The target is a helix-turn-helix (HTH) domain-containing protein from Lachnospiraceae, possibly shown here as just one domain of a longer chain. The site in question is mostly helical and mixes hydrophobic side chains with polar and charged ones.

Target sequence: MDDLRNILPTGKSNAISARELAAKIGVSDRVLRDIVTEDRVKGIVICSSSAGYYLPANKDEIREFCNFMEKRAKHSFIAIQSALRALGEVEGQQTFIP

The binder is a 68-residue minibinder with three helices, and it starts as: MPESKEERFARVFRALYREFAPIIRGGEDLPEELAEVLLRIAEENGVSLEEAKEVAQKVLLRIYIEIS

Structure prediction before any mutation:
Amino acid sequence: MDDLRNILPTGKSNAISARELAAKIGVSDRVLRDIVTEDRVKGIVICSSSAGYYLPANKDEIREFCNFMEKRAKHSFIAIQSALRALGEVEGQQTFIP
Amino acid sequence: MPESKEERFARVFRALYREFAPIIRGGEDLPEELAEVLLRIAEENGVSLEEAKEVAQKVLLRIYIEIS
């Protein structure tokens, strides 16, 4: 299968949903995710938003995507830190509960 | 030969990435499992939890770029 550069729309406003893209190329959502990952490893900049996938129209869209991913990674890290605190409390409670 | 800071960072990065990636790709209840992995990897690799957290932030960014 060739990469997604010839299939994806250009520009954030033209994003294609994962469901529509998977149907268009005849694969499952999981297989589509693998294809997107492989293309990104090859160096193709594939952006995403809540509306789906797109190729960046300009440098500002690339920056927007990077900021979006940084925000998601930051929120995940914050959740991990909260879980670390909760795990410490659960272990302490188990120690005191026969 | 003594391990440099960059070599230690790379070693911890690979260890965290190897375990974080399938958990995050799986899309299940993530934060507790990721936290347990983080604690274990820090201990196994002889790094402080704070150093492991710094590496984990970069690992998470890498994974979220890959899956988005």

All structures and binding effects described here come from computation, not from measurement. Each mutant carries one substitution in the binder and is compared with the parent, the best design up to that point. The starting design has no reliably predicted position on the target.

## Mutant 1: Phe20→Tyr

Predicted binding after Phe20→Tyr is worse than that of the parent. The substitution adds a hydroxyl to an aromatic ring in the binder's first helix. Neither version settles into a dependable pose, so there are no contacts to explain the decline.

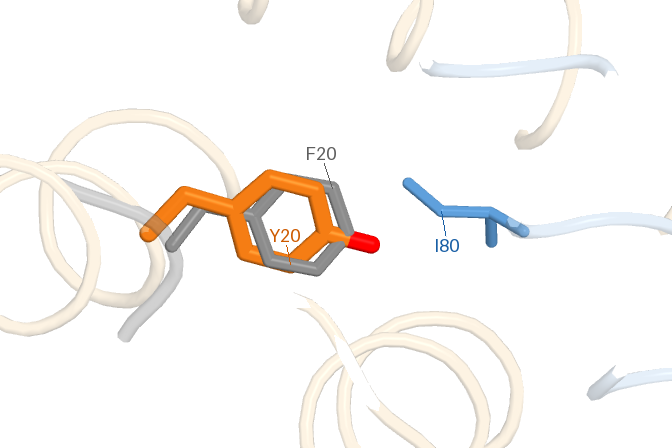
Phe20→Tyr is shown near target Ile80, with the old side chain in gray, the new one in orange and target residues in blue. In every panel, a dashed line is a polar contact in that particular model; some don't hold up in repeat predictions, and the text doesn't count them.

## Mutant 2: Lys53→Tyr

If the binder acquires Lys53→Tyr, the complex is expected to be less stable. A flexible, positively charged side chain in the third helix gives way to a bulky ring. The binder's placement remains uncertain, and the cause cannot be traced to the interface.

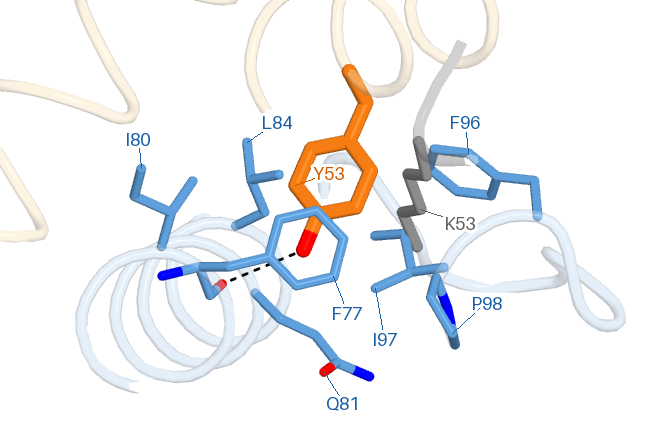
Lys53→Tyr is shown with target residues including Phe77, Ile80, Gln81 and Leu84.

## Mutant 3: Leu38→Ala

In the Leu38→Ala mutant, the modelled interaction with the target is weakened. Trimming this second-helix leucine to a methyl group removes hydrophobic bulk that may support the binder's fold, though there is still no trustworthy pose to check. The starting design remains the parent.

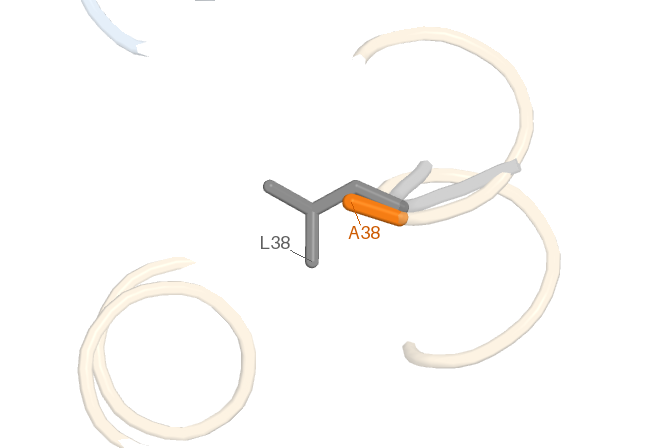
Leu38→Ala is shown with the old binder laid onto the new pose and no target residue close enough to draw.

## Mutant 4: Ile67→Phe

With Ile67→Phe, the binder is predicted to bind the target far more avidly. A well-defined pose now emerges, with the new ring at the end of the third helix resting against target Thr37. The broad aromatic face plausibly covers the threonine's methyl group and helps anchor this end of the binder. This mutant becomes the parent.

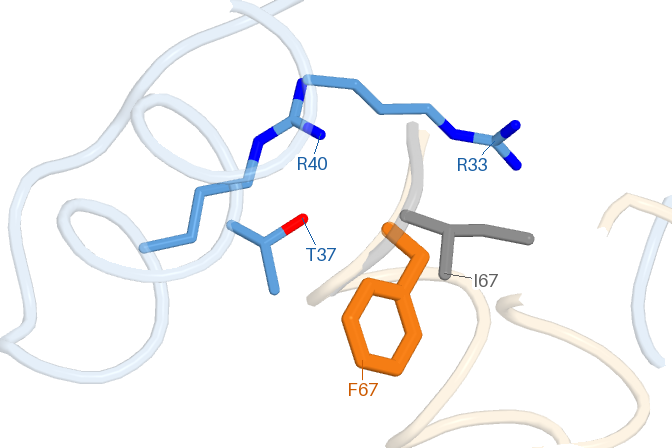
Ile67→Phe is shown with target Arg33, Thr37 and Arg40.

## Mutant 5: Lys53→Leu

The prediction for Lys53→Leu is impaired binding. Lysine lies against target Phe77 and Leu84, and leucine keeps both partners. Elsewhere, binder Phe20 gains contact with target Ile80 and binder Leu39 with target Glu89, while binder Ala35 loses target Ala83.

These exchanges offer no clear explanation. Since tyrosine also fares worse here, lysine's slender hydrocarbon stem and water-friendly tip may suit the position better than a bulkier, uncharged group.

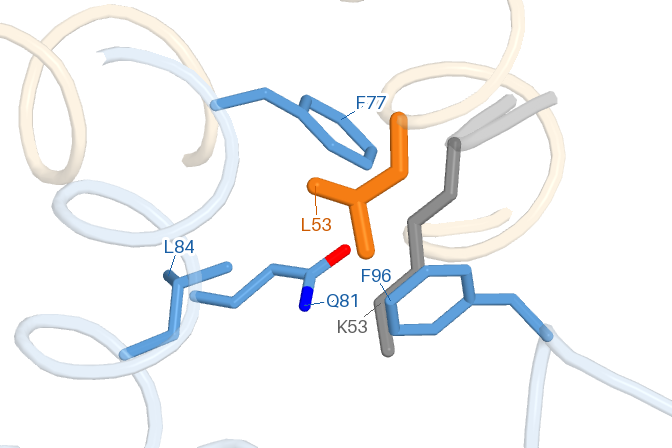
Lys53→Leu is shown with target Phe77, Gln81, Leu84 and Phe96.

## Mutant 6: Ser68→Gln

Computed binding after Ser68→Gln is much worse than the parent's. Serine, the binder's last residue, makes backbone hydrogen bonds to target Arg40 and Ser48, touches target Met69 and hydrogen-bonds to target Arg72. With glutamine, the pose is no longer reliable. The longer side chain probably cannot fit while keeping the chain end in place for those bonds.

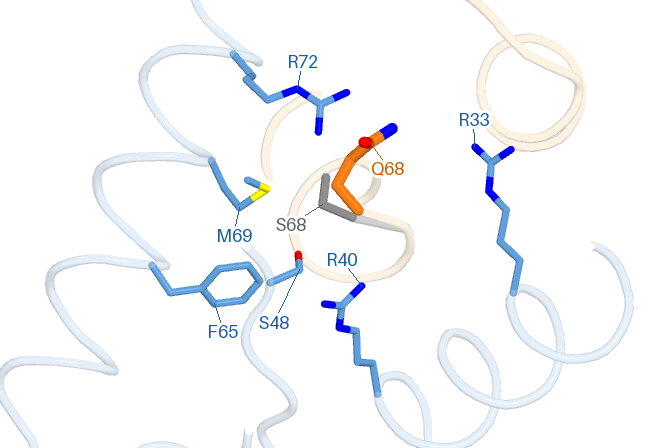
Ser68→Gln is shown laid onto the earlier pose, with target residues including Arg40, Ser48, Met69 and Arg72.

## Mutant 7: Leu38→Lys

Should the binder take on Leu38→Lys, the complex is expected to be far less stable. Leucine only grazes target Ile80 and Leu84, yet the lysine mutant has no well-defined placement. Together with the alanine result, this suggests that leucine fills a hydrophobic space where a charge is costly.

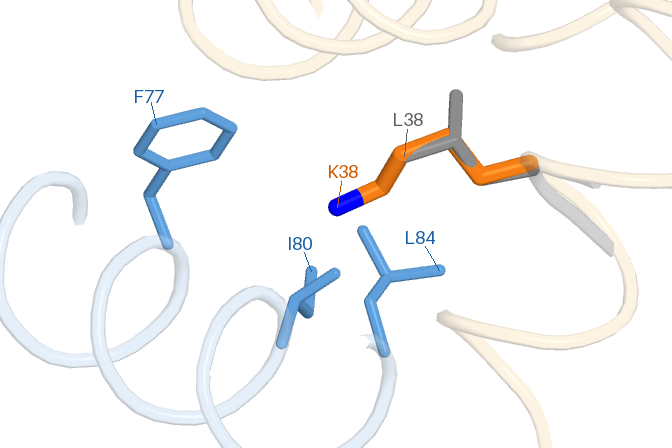
Leu38→Lys is shown laid onto the earlier pose, with target Phe77, Ile80 and Leu84.

## Mutant 8: Leu49→Trp

Leu49→Trp greatly weakens the predicted interaction. This third-helix leucine makes no consistent contact with the target, and with tryptophan the docking becomes uncertain. No lost contact accounts for that, although the large ring might crowd its neighbors.

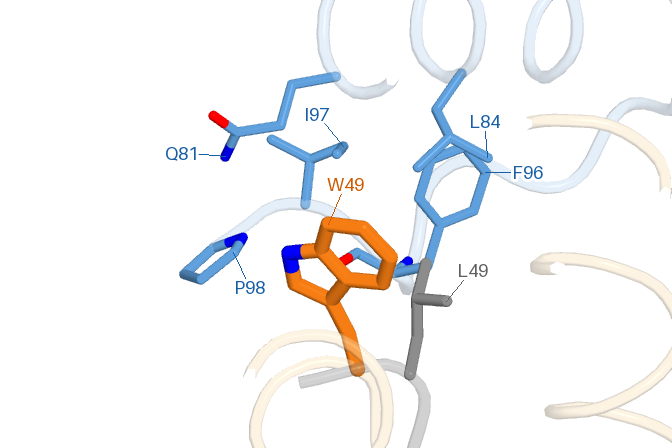
Leu49→Trp is shown with target residues including Gln81, Leu84 and Phe96.

## Mutant 9: Gln57→Pro

Carrying Gln57→Pro, the binder is expected to bind much less avidly. Glutamine sits against target Phe77, whereas the proline mutant finds no dependable pose. Proline lacks the backbone NH needed for helical hydrogen bonding, so it likely distorts the third helix as well as shortening the side chain.

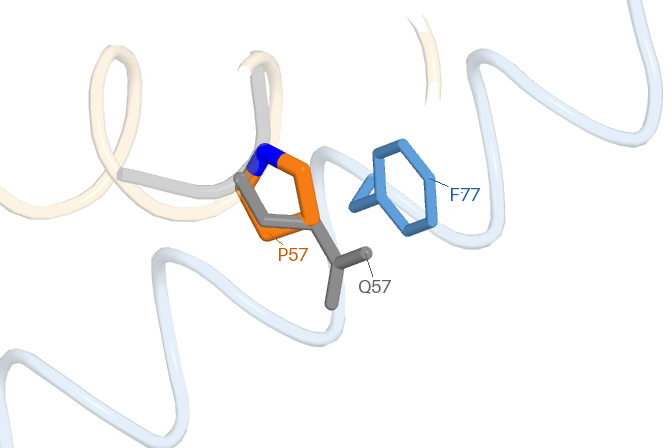
Gln57→Pro is shown laid onto the earlier pose, with target Phe77.

## Mutant 10: Ala35→Val

For Ala35→Val, the model gives severely impaired binding. The alanine, in the second helix, nestles against target Ala83 and Leu84, and valine leaves the binder's position unresolved. The helices probably approach too closely here to admit a branched side chain, even a hydrophobic one.

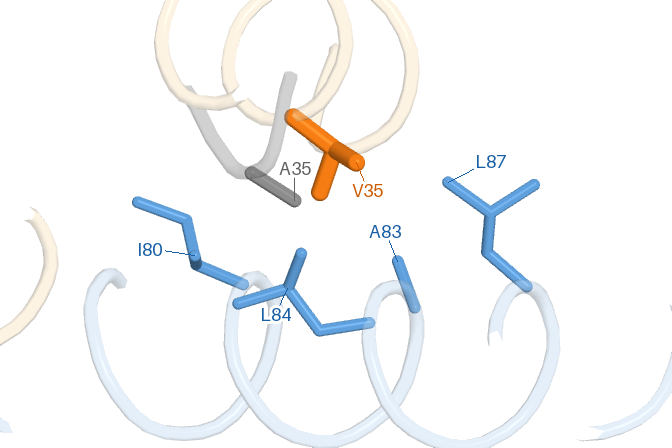
Ala35→Val is shown with target Ile80, Ala83, Leu84 and Leu87.

## Mutant 11: Arg25→Val

Predicted binding after Arg25→Val falls far below the parent's, and the pose becomes unreliable. In this parent the arginine has no persistent target partner, so contacts do not explain the drop. Losing the charge could matter, as could valine's poorer fit to helical geometry in the first helix.

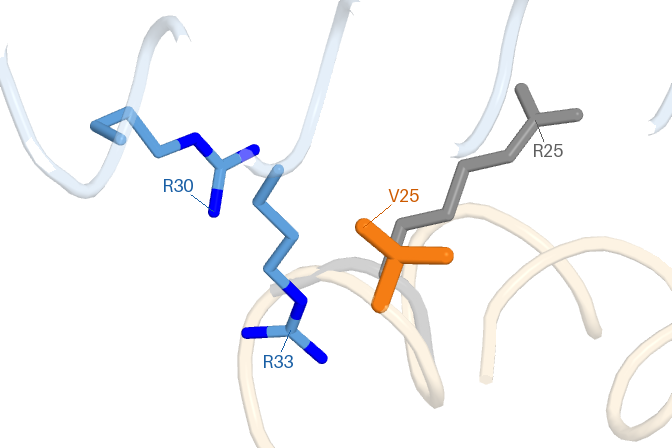
Arg25→Val is shown laid onto the earlier pose, with target Arg30 and Arg33.

## Mutant 12: Pro31→Gly

Once the binder has Pro31→Gly, the complex is predicted to be far more stable. Proline, at the start of the second helix, presses on target Ala79, while glycine just brushes target Ala79, Ile80 and Ala83.

The interface also rearranges. Binder Phe20 reaches target Ile80, and binder Tyr64 reaches target Met69. Binder Leu60 trades target Ile80 for Ala73, which binder Leu61 gives up. Removing the proline ring may let the helices seat more snugly. This mutant, which retains Phe67, becomes the parent.

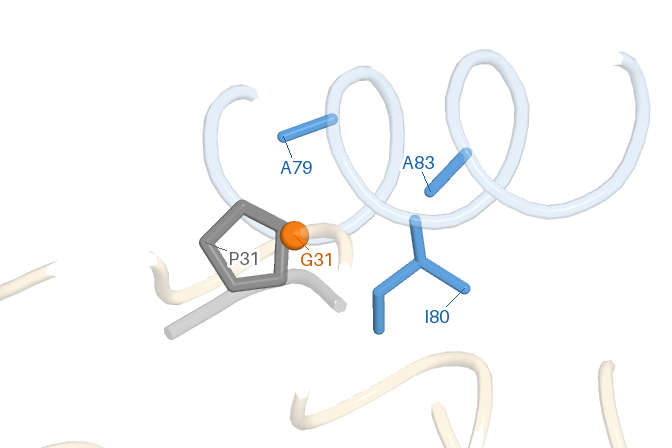
Pro31→Gly is shown with target Ala79, Ile80 and Ala83.

## Mutant 13: Gly31→Ala

In the Gly31→Ala mutant, the computed interaction is weakened. Alanine bears on target Ala79 as proline did, and binder Leu60 shifts from target Ala73 back to Ile80. That both residues produce this arrangement suggests that even a methyl group is enough to spoil the fit glycine allows.

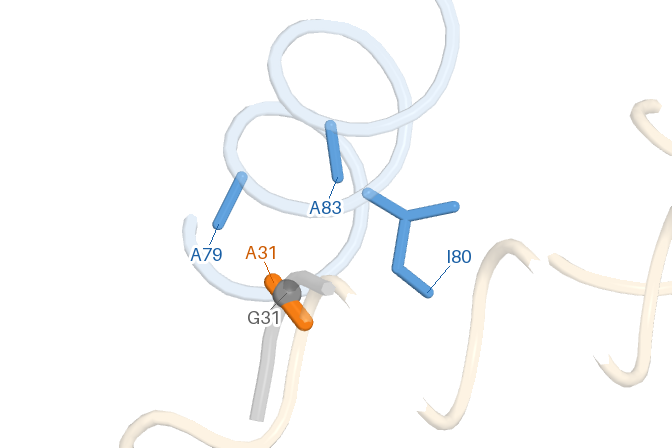
Gly31→Ala is shown with target Ala79, Ile80 and Ala83.

## Mutant 14: Glu66→Leu

Glu66→Leu is predicted to make the binder bind more avidly. Near the end of the third helix, glutamate touches target Val41 and makes backbone hydrogen bonds to target Thr37 and Arg40. Leucine preserves all of this and also lies against Arg40 itself. It likely suits the valine and the arginine's hydrocarbon stem better than a carboxylate does. Leu66 joins Gly31 and Phe67 in the new parent.

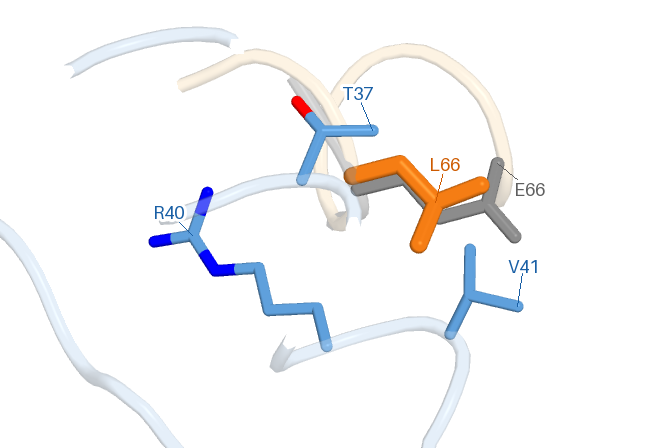
Glu66→Leu is shown with target Thr37, Arg40 and Val41.

## Mutant 15: Ile65→Leu

Modelling of Ile65→Leu gives essentially unaltered binding. Isoleucine, in the third helix, contacts target Met69 and makes a backbone hydrogen bond to target Arg40. Leucine keeps Met69 and adds target Cys66 but loses the hydrogen bond. The gain and loss may roughly cancel, and the parent keeps isoleucine.

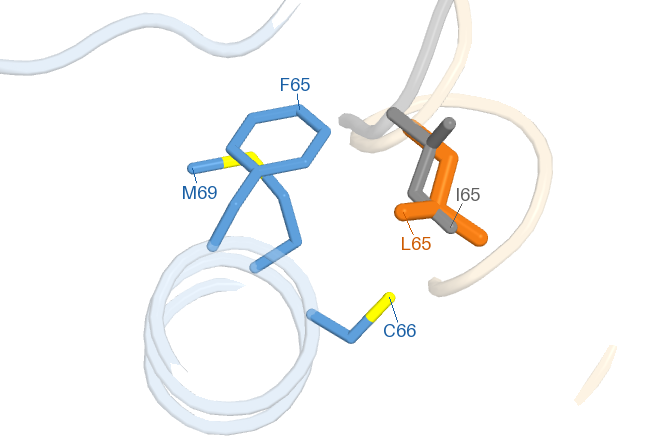
Ile65→Leu is shown with target Phe65, Cys66 and Met69.

## Mutant 16: Leu34→Phe

After Leu34→Phe, predicted binding is far poorer than the parent's. Either side chain contacts target Ile80 from the second helix, but with phenylalanine, binder Leu61 replaces binder Leu60 against target Ala73. The larger ring may push the binder back toward its less favorable seating.

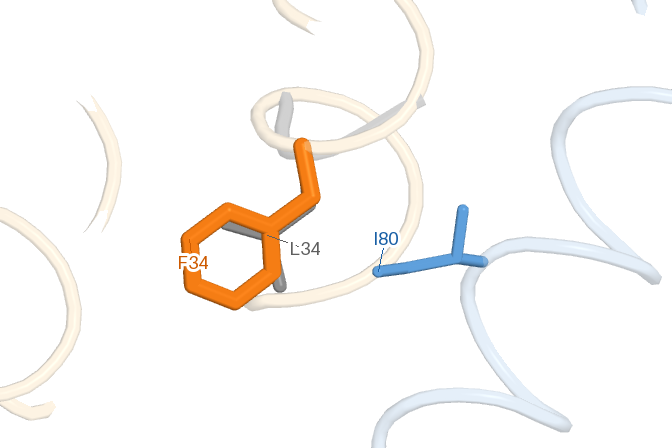
Leu34→Phe is shown with target Ile80.

## Mutant 17: Leu38→Val

With Leu38→Val in place, the complex is expected to be much less stable. Leucine lightly touches target Ile80 and Leu84, while valine skims only Ile80. So small a contact change hardly explains the loss. Since alanine and lysine also fare worse, leucine's size and shape may matter for the binder's own packing beneath the interface.

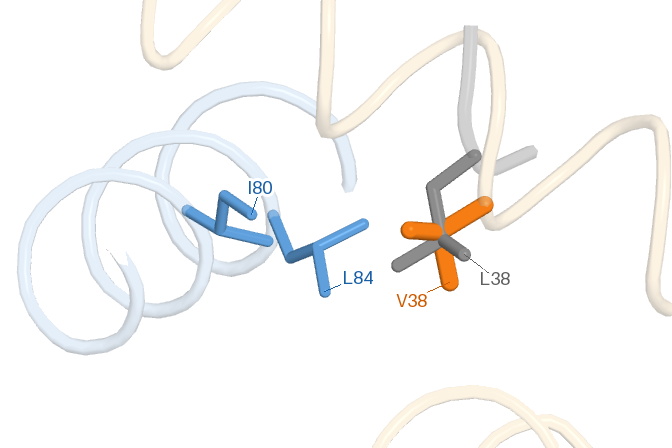
Leu38→Val is shown with target Ile80 and Leu84.

## What the target wants from a binder

The best design overall combines Ile67→Phe, Pro31→Gly and Glu66→Leu. It has a confidently modelled interface and is predicted to bind far better than the starting design.

Final sequence: MPESKEERFARVFRALYREFAPIIRGGEDLGEELAEVLLRIAEENGVSLEEAKEVAQKVLLRIYILFS

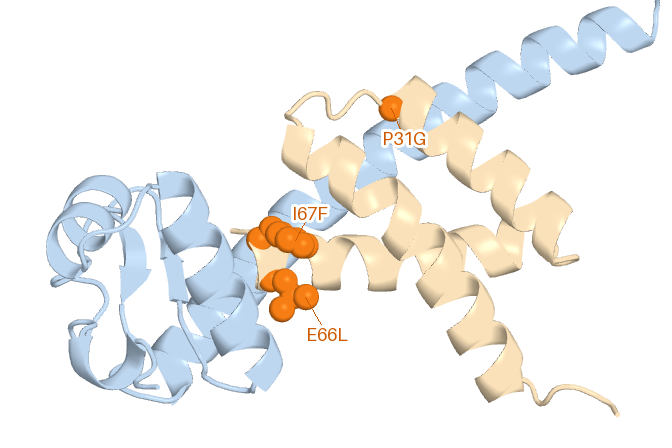
The whole final complex is shown with the target in pale blue, the binder in pale orange and the side chains that differ from the start as orange spheres.

The predictions favor close, largely hydrophobic coverage of the target helix running from Met69 to Leu84. From the binder's third helix, Lys53 and Gln57 lie against target Phe77, Leu60 spans target Ala73, Ser76 and Phe77, and Leu61, Tyr64 and Ile65 gather around target Met69. Binder Phe20 and Leu34 cover target Ile80, while binder Ala35 and Leu39 meet target Leu84. Along the second helix, the preference is for very small residues at 31 and 35, glycine and alanine respectively, and leucine at 34 and 38.

At the binder's C-terminal end, the predictions favor an aromatic ring at 67 against target Thr37, leucine at 66 against target Arg40 and Val41, and either isoleucine or leucine at 65. A small serine at 68 hydrogen-bonds to target Arg72, and the backbone of this segment bonds to target Thr37 and Arg40. In the final model, binder Asp29 and Tyr64 also hydrogen-bond to target Ser76, and binder Arg25 now forms a salt bridge with target Asp34.

The predictions disfavor extra bulk at binder positions 31, 34, 35, 49 and 68, a shorter or charged side chain at 38, proline within the third helix, and the replacements tried for Phe20, Arg25 and Lys53. Added hydrophobic surface appears to help only where there is room for it, and a residue with little direct target contact may still be important to the fit.